Mutations in a minibinder against a Pseudoalteromonas DUF4402 domain-containing protein

Target sequence: MIKPILLLSAFYSVNALSQVTVLEPLSFGTIVVVENTPSSSITLLPSGTSSGTNIHIMRNGYPAELLFEGFGARVQINITDSGVHQPLTRINGGTAFTLDNIIYANSIVTNAYGMATLKIGGQLSASGDGQLYLDDNYSTTVEITIAY

Starting 66-residue minibinder: MSKIIKRQNDNVIFLDDNSAIIRLSVPITVKLKGLLGPMIDEDDEYKYYRYLGDDGKIEVIKIKKQ

Structure prediction before any mutation:
């Protein structure tokens, strides 16, 4: 072997580092909750279609969008979560919403360029007990796990 | 026990078992303050309310029933 550095570069080859970029958060938009009756909820599909029951959607939300790069061509990426069902709250407290689940494809496959996208929807419920939601921003953070 | 091999940013961590964890923000905004009084009408699908928009105009909003 004339150049061991070239051989090491061939074996080691700098992996294109895998990257995941959150292009959009999972937003449920702007809503009005009048009576907060049982079954007050919003469904937002990965397609972007949103609908509410007993809740007025004043401004539509949008699905989260994740960009996957550097995983190599035609690589399967499996997606899971830890079981959502968690409160979605305002900083100063009060009545919380519940993020019931998130909606997404369980696997995706990178293209010839080593890239893929994932859109994530969700289901959100109001407490349903007649309590008032104060005008504010409410939020939570979910964890998504990928395996490749 | 899995170990962190790369912290891409505050929201994306790669682990030594060919996995990664992504933290995803989930916001919503509530705007009730424009609501003007009780329900004004109801049909088979919707309940109707008056709502004072930020532009000062009164509009009718509809809330889809179960």

The binder lays its third strand, roughly residues 18 to 30, between two stretches of the DUF4402 protein, making backbone hydrogen bonds to target D136–Y148 and L26–I31. Binder I22, L24, V26, I28 and V30 point toward hydrophobic target residues. The binder's first two strands lie near target S18–V20, the loop after its third strand meets target D135, and its later strands reach target V32–E35 and N54–M58. All structures and outcomes here come from computation, and no affinity has been measured.

1. Swapped into the starting design, K6R+F14L+K31Q+K64I is predicted to impair binding. Binder Q31 adds hydrogen bonds to target G29, T30 and R59, but the other three positions lose their hold. The ring of F14 lay against target S18, Q19, F71 and Y148, which the smaller leucine does not reach, and the bonds to the target backbone at S18 and N54 disappear. These peripheral losses probably outweigh the gain.

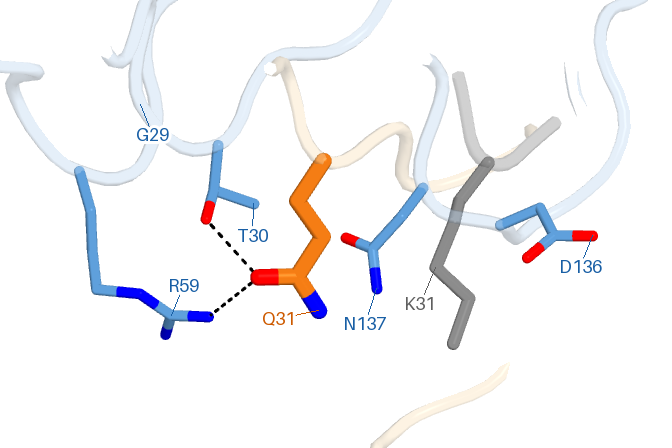
K31Q near target G29, T30 and R59, with the old binder laid onto the new pose; the old side chain is gray, the new one orange and target residues blue. Each close-up shows one of several predicted models, with close polar atoms joined by dashes; the description keeps to bonds found in a majority of the models.

2. I21V+I22T+S25T+T29I renders the modelled binder far less sticky toward the target. Threonine at 22 gives up hydrophobic contact with target V20, and isoleucine at 29 cannot make the side-chain hydrogen bond to target N137. The strand also slips two residues out of register: binder position 22 pairs with target I146 instead of I144, and position 29 with L26 and F28 instead of G29 and I31.

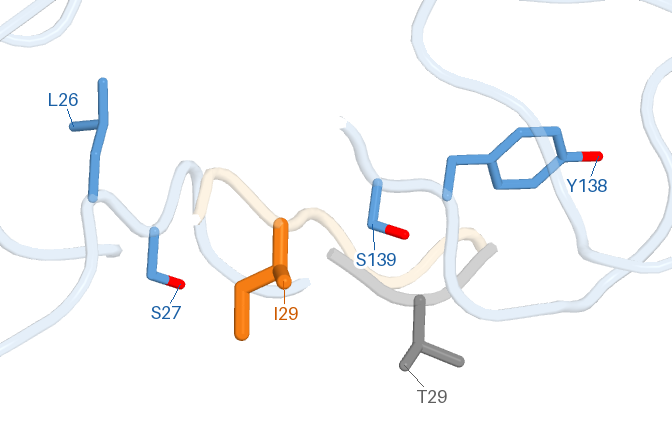
T29I near target L26, S27, Y138 and S139, with the old binder laid onto the new pose.

3. Flag on I28Y+Y51Q+K65S: predicted affinity loss. Binder Y28 keeps its backbone pairing and trades contact with target I31 for L124, while Q51 loses the tyrosine's contact with target M58. K65 contributed little contact to begin with. A polar hydroxyl may sit poorly in the pocket at 28, though the lost ring at 51 could equally be responsible.

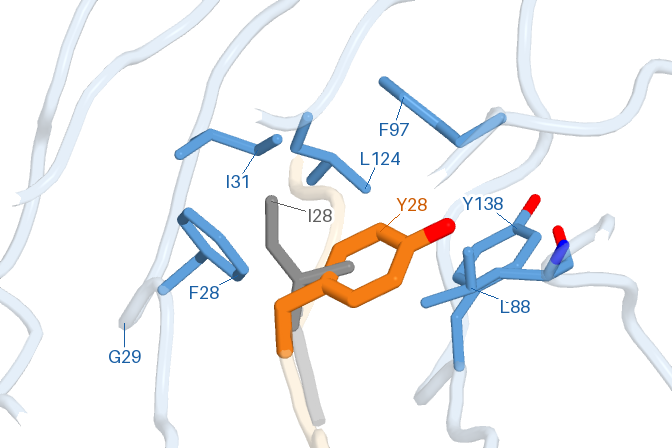
I28Y among target F28, I31, F97, L124 and Y138.

4. Next is Q8A+I22L+L24Y+I63L, a looser predicted binder than the running best. Binder L24 was nestled among target P25, A64, I120, V142 and I144; the tyrosine lies by V20 and I146 instead, and positions 22 and 24 both slip two residues along the target. The ring may be too large for the original pocket. Binder A8 also loses target Q19 and V20, and L63 loses N54 and I55.

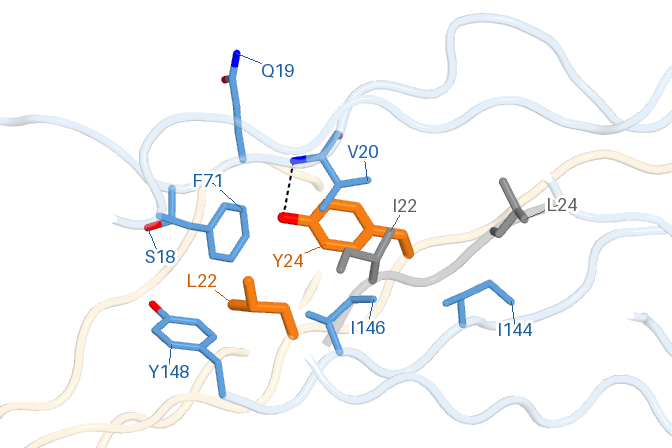
L24Y and I22L near target V20, F71, I144, I146 and Y148, with the old binder laid onto the new pose.

5. For the R23Q+L24V+I61F variant, the interface is predicted to bind worse. Binder F61 adds contact with target M58, but Q23 leaves T141, and V24 abandons the leucine's pocket for V20, pairing with I144 instead of V142. Both a larger and a smaller residue at 24 accompany a slip, which suggests that leucine's fit helps set the register.

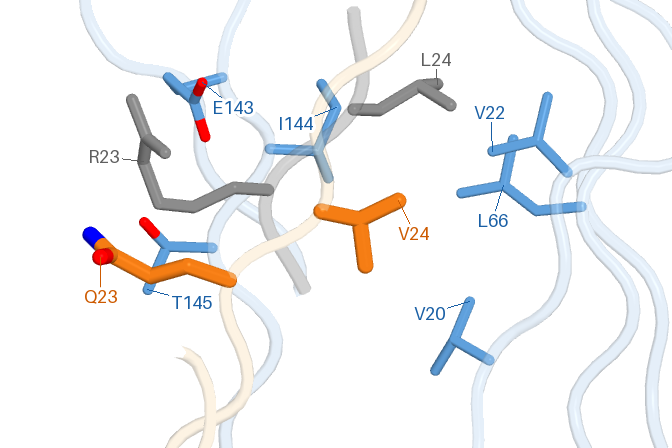
L24V and R23Q near target V20, E143, I144 and T145, with the old binder laid onto the new pose.

6. Swapped into the running best, S19H+L32I+K33N boosts predicted binding. Binder H19 rests against target A147, which serine only grazed. N33 keeps the backbone bond to target D135 and adds another hydrogen bond, a plausible role for a short amide beside a carboxylate. Binder I32 loses target L132, while I28 gains L124 and V30 gains L134. No mutation can be credited alone; all three carry forward in the new running best.

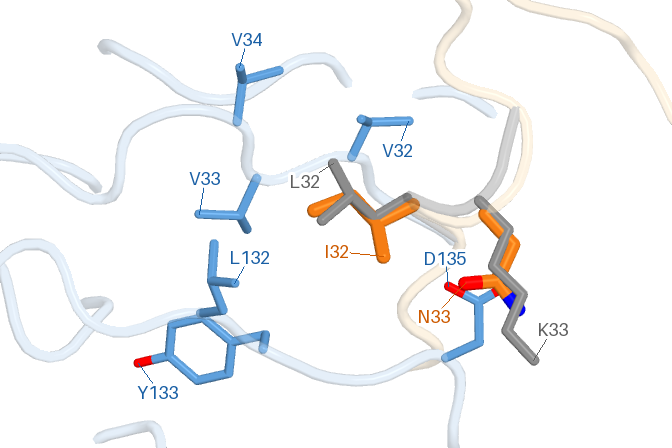
L32I and K33N near target V33, L132, Y133 and D135.

7. I22K+I32V+K47E makes the binder far less sticky in the prediction, and the pose changes. Lysine at 22 puts a charge in the hydrophobic row and moves toward target S18 and Y148. Binder V32 takes over the site by target I31, F97 and Y138 that V30 held. Glutamate at 47 removes the salt bridge to target E35, replacing a complementary charge with a like one.

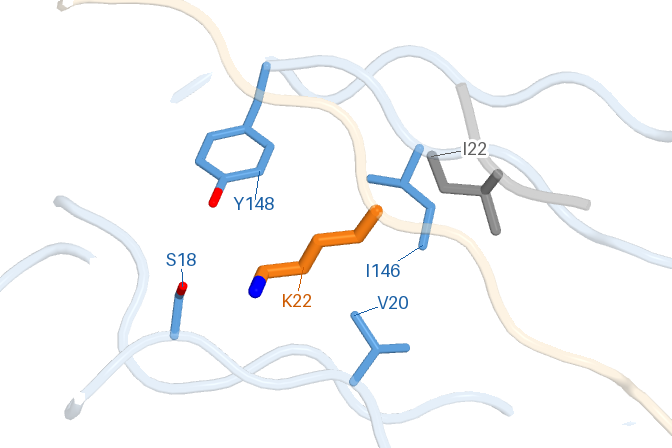
I22K near target S18, V20, I146 and Y148, with the old binder laid onto the new pose.

8. Flag on H19T+I32N+N33K+G34N: a computed drop in affinity. Binder T19 still touches target A147, N32 adds hydrogen bonds to the target backbone at V33 and Y133, and position 34 stays out of contact. However, K33 loses the extra bond to target D135, and the binder's contacts with L124 and L134 vanish. This fits a benefit from N33 without isolating it.

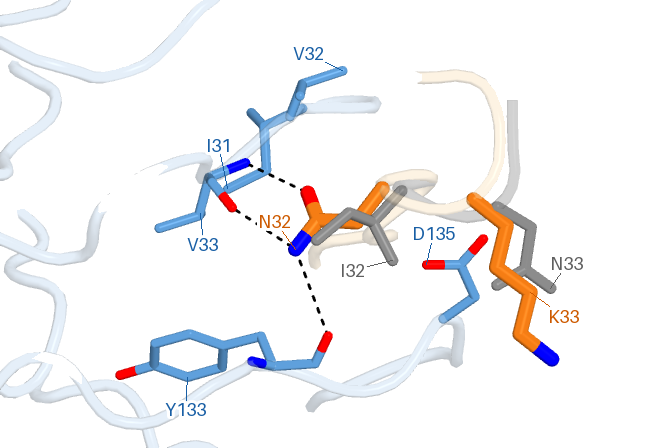
I32N and N33K near target V33, Y133 and D135.

9. Under evaluation here is N18W+V26F+V30Y, which is predicted to bind far more loosely than the running best. No reliable pose emerges, so the new contacts are unknown. Binder N18 lay against target Y148, while the valines filled sites lined by target L26, F28 and L99, and by I31, F97 and Y138. Three large rings may be more than this strand's surroundings can accommodate.

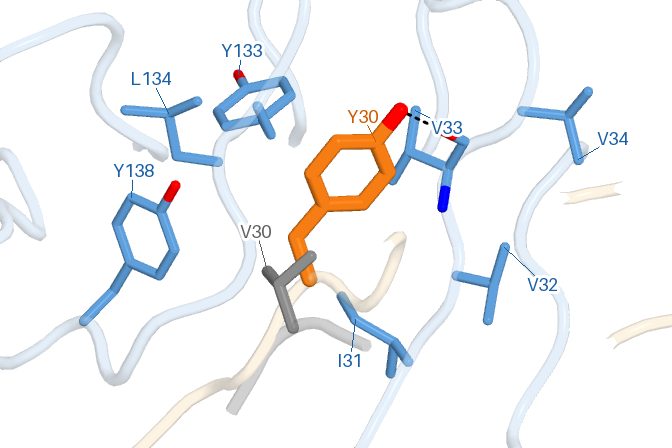
V30Y with target I31, V33, Y133, L134 and Y138.

10. For I5L+V12I+I28L+I32S, the modelled interface binds better. Binder L28 keeps all the isoleucine's partners and also reaches target L88, perhaps because leucine branches farther from the backbone. I12 makes firmer contact with target V20, S32 adds a hydrogen bond to the backbone of target V33, and position 5 stays against N15. Binder I22 gains target L66 and F68, although contacts from V30 to L134 and K31 to M58 lapse. The four mutations join the running best together.

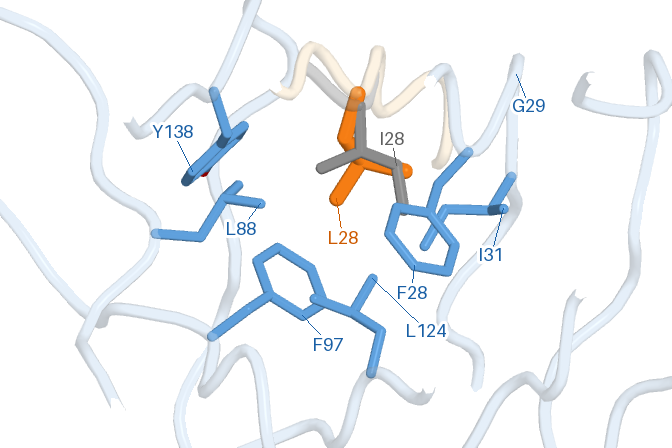
I28L among target F28, I31, L88, F97, L124 and Y138.

11. Introducing I12V+H19T+L28I+N33K greatly impairs predicted binding. The strand slips, putting binder I28 in the former V26 site and pairing it with target T140 instead of Y138. Positions 12 and 19 leave target V20 and A147, and binder K6 loses its bonds to N15 and S18. K33 forms a salt bridge with target D135, without rescuing the variant. Isoleucine at 28 held the register in the starting design, so it cannot explain the slip alone.

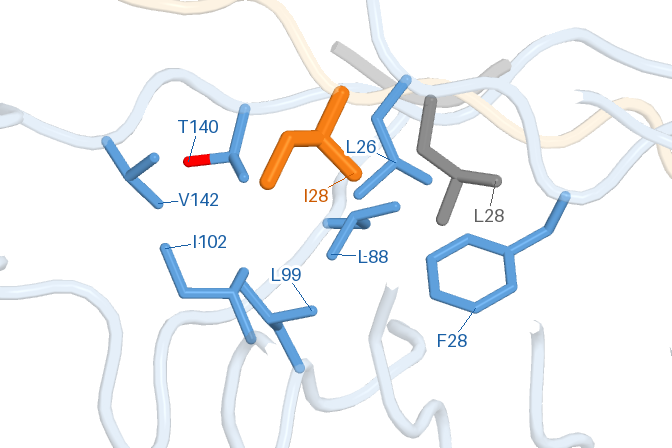
L28I near target L26, F28, L99, T140 and V142, with the old binder laid onto the new pose.

12. L5I+N18G+V30Y leaves the binder far less sticky by computation. Position 5 still touches target N15, and G18 keeps its backbone bond to target Y148 but loses the packing. Binder Y30 stays in register and extends to target V32, V33 and Y133, while I22 loses L66 and F68. Crowding at 30 or a more flexible strand end may be costly, but the contacts do not explain so large a drop.

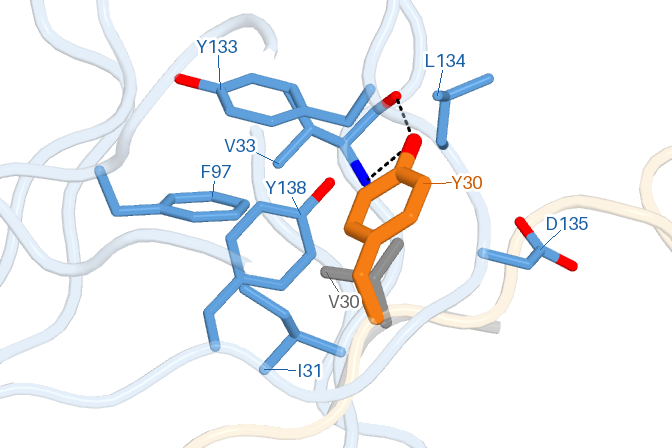
V30Y among target I31, V33, F97, Y133 and Y138.

13. Flag on I22R+L28I+I61T+K62H: a large predicted affinity loss. Binder R22 leaves the hydrophobic patch of target V20, L66 and F68 to hydrogen-bond with S18, and I28 again slides into the V26 site. As with lysine, the charge at 22 probably disfavors burial. Binder T61 gains a hydrogen bond to target H56 but loses V32, and H62 loses its hold on H56.

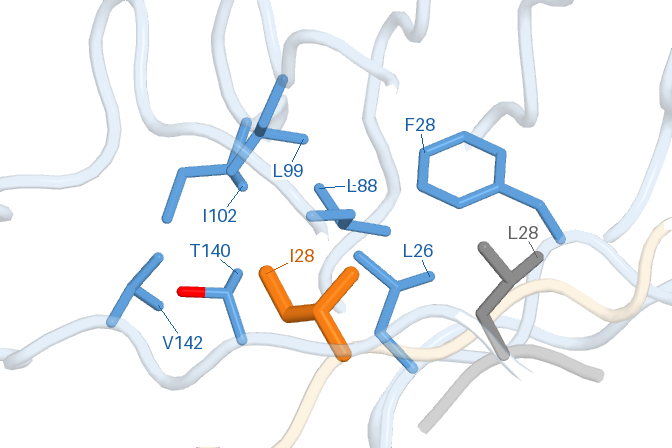
L28I near target L26, F28, L99, T140 and V142, with the old binder laid onto the new pose.

14. The next variant, N18V+L28Y+Y49I, is expected to bind far more loosely than the running best. Its placement is too uncertain to assign contacts. It replaces the binder residues that met target Y148, filled the L88 and F97 pocket, and hydrogen-bonded to E35. Tyrosine at 28 still allowed a pose in variant 3, so it may be only part of the problem.

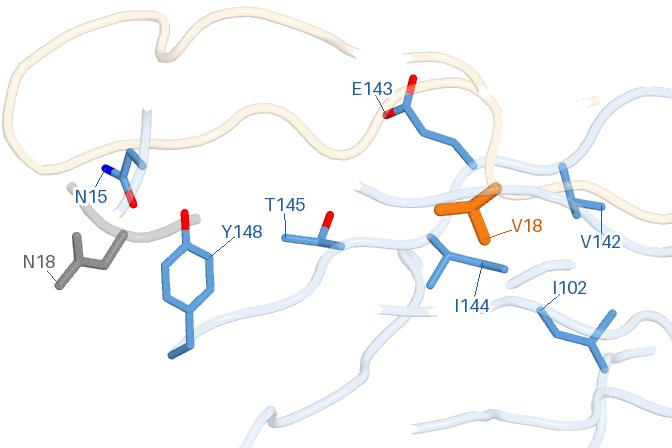
N18V with target N15, T145 and Y148, the variant laid onto the earlier design's pose.

15. For K6L+R23Y+K47N+Y49V, the predicted interface binds far worse. Binder Y23 adds target E143 to its T141 contact, but leucine at 6 loses the hydrogen bonds to the target backbone at N15, A16 and S18. N47 and V49 give up both the salt bridge and the hydrogen bond to target E35, and V49 touches V32 in place of V34. Losing polar anchors on both flanks is the likely cost.

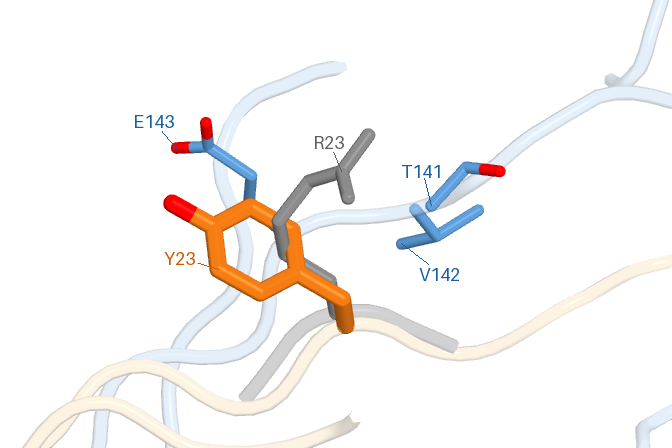
R23Y beside target T141, V142 and E143.

16. Placed in the running best, K6S+V26H+S32W severely impairs predicted binding, and the model finds no dependable pose. Histidine is a bulky, polar replacement for a valine enclosed by target L26, F28, L99 and V142. Serine at 6 may be too short for the lysine's hydrogen bonds, and tryptophan at 32 lacks the hydroxyl suited to bonding with target V33. Any of these could contribute.

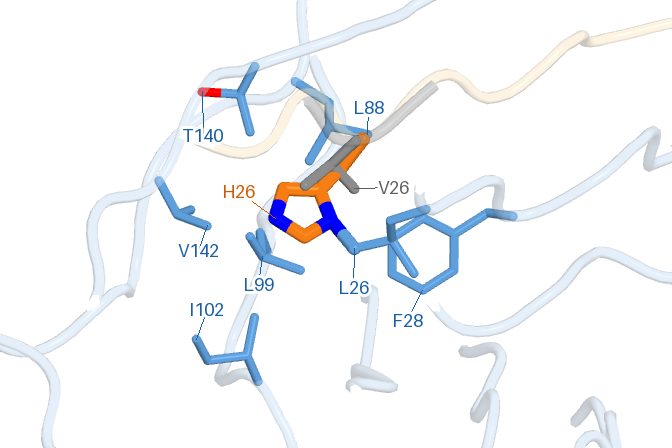
V26H with target L26, F28, L99, T140 and V142.

17. V30G+N33Y+Q66L renders the binder less sticky in the model. Binder G30 keeps its backbone bond to target D136 but has no side chain to meet I31, F97 and Y138, probably leaving a gap. Y33 gains contact with target L134 and loses the extra hydrogen bond to D135. Position 66 touches target T53 either way.

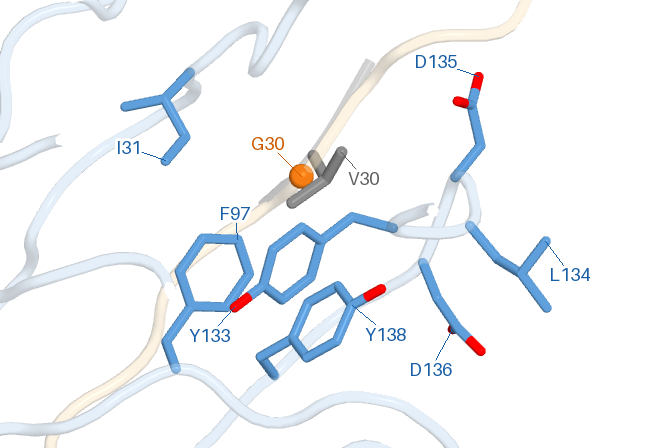
V30G near target I31, F97, D136 and Y138.

18. Flag on H19S+V26I+L28V+S32L: a steep fall in predicted affinity. The strand slips by two residues again. Binder I26 pairs with target V142, V28 takes the old V26 site, L32 takes the old V30 site, and S19 leaves target A147. A hydrophobic residue at 32 may make this register more accessible, although the starting design carries leucine there without slipping.

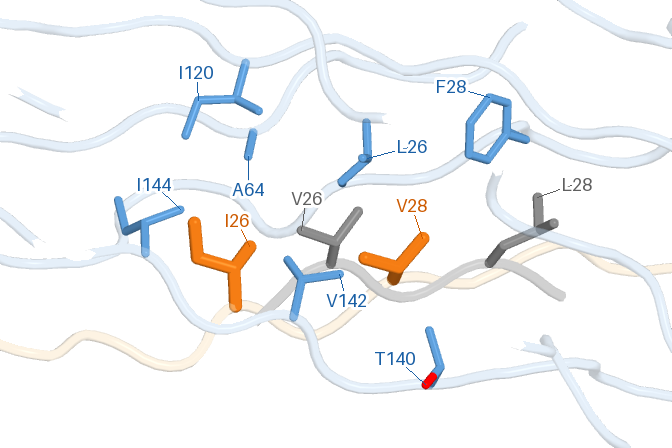
L28V and V26I near target L26, F28, T140, V142 and I144, with the old binder laid onto the new pose.

The best design overall is variant 10. It has a confidently modelled interface, is predicted to bind better than the start, and differs from it by I5L+V12I+S19H+I28L+L32S+K33N.

Final sequence: MSKILKRQNDNIIFLDDNHAIIRLSVPLTVKSNGLLGPMIDEDDEYKYYRYLGDDGKIEVIKIKKQ

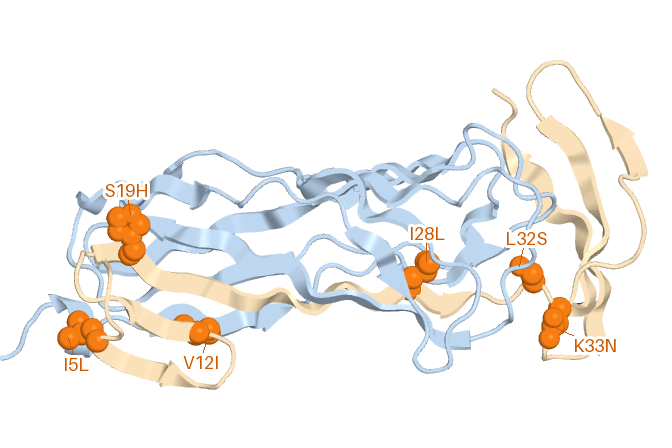
The whole final complex, with the target pale blue, the binder pale orange and the side chains that differ from the start as orange spheres.

The predictions favor a binder strand held in one register along target D136–Y148, with aliphatic side chains matched to successive pockets. These are binder I22 by target V20, L66 and F68; L24 by A64, I120 and I144; V26 by L26, F28 and L99; L28 by L88, F97 and L124; and V30 by I31, F97 and Y138. Mutations always came in groups, so each single-position preference is an inference.

Around that strand, the models favor binder N18 and H19 against target Y148 and A147, a small polar S32 by the backbone of V33, and an N33 amide by D135. On the flanks, they favor hydrogen-bond donors at binder 6 and 8, hydrophobic I12 and aromatic F14 near target S18–V20, and K47 and Y49 facing target E35. They argue against charged or polar residues at 22, rings at 24, 26, 28 or 30, glycine at 30, and the loss of flanking polar contacts. New contacts deserve little trust when they come with a slipped strand, since every such variant is predicted to bind worse.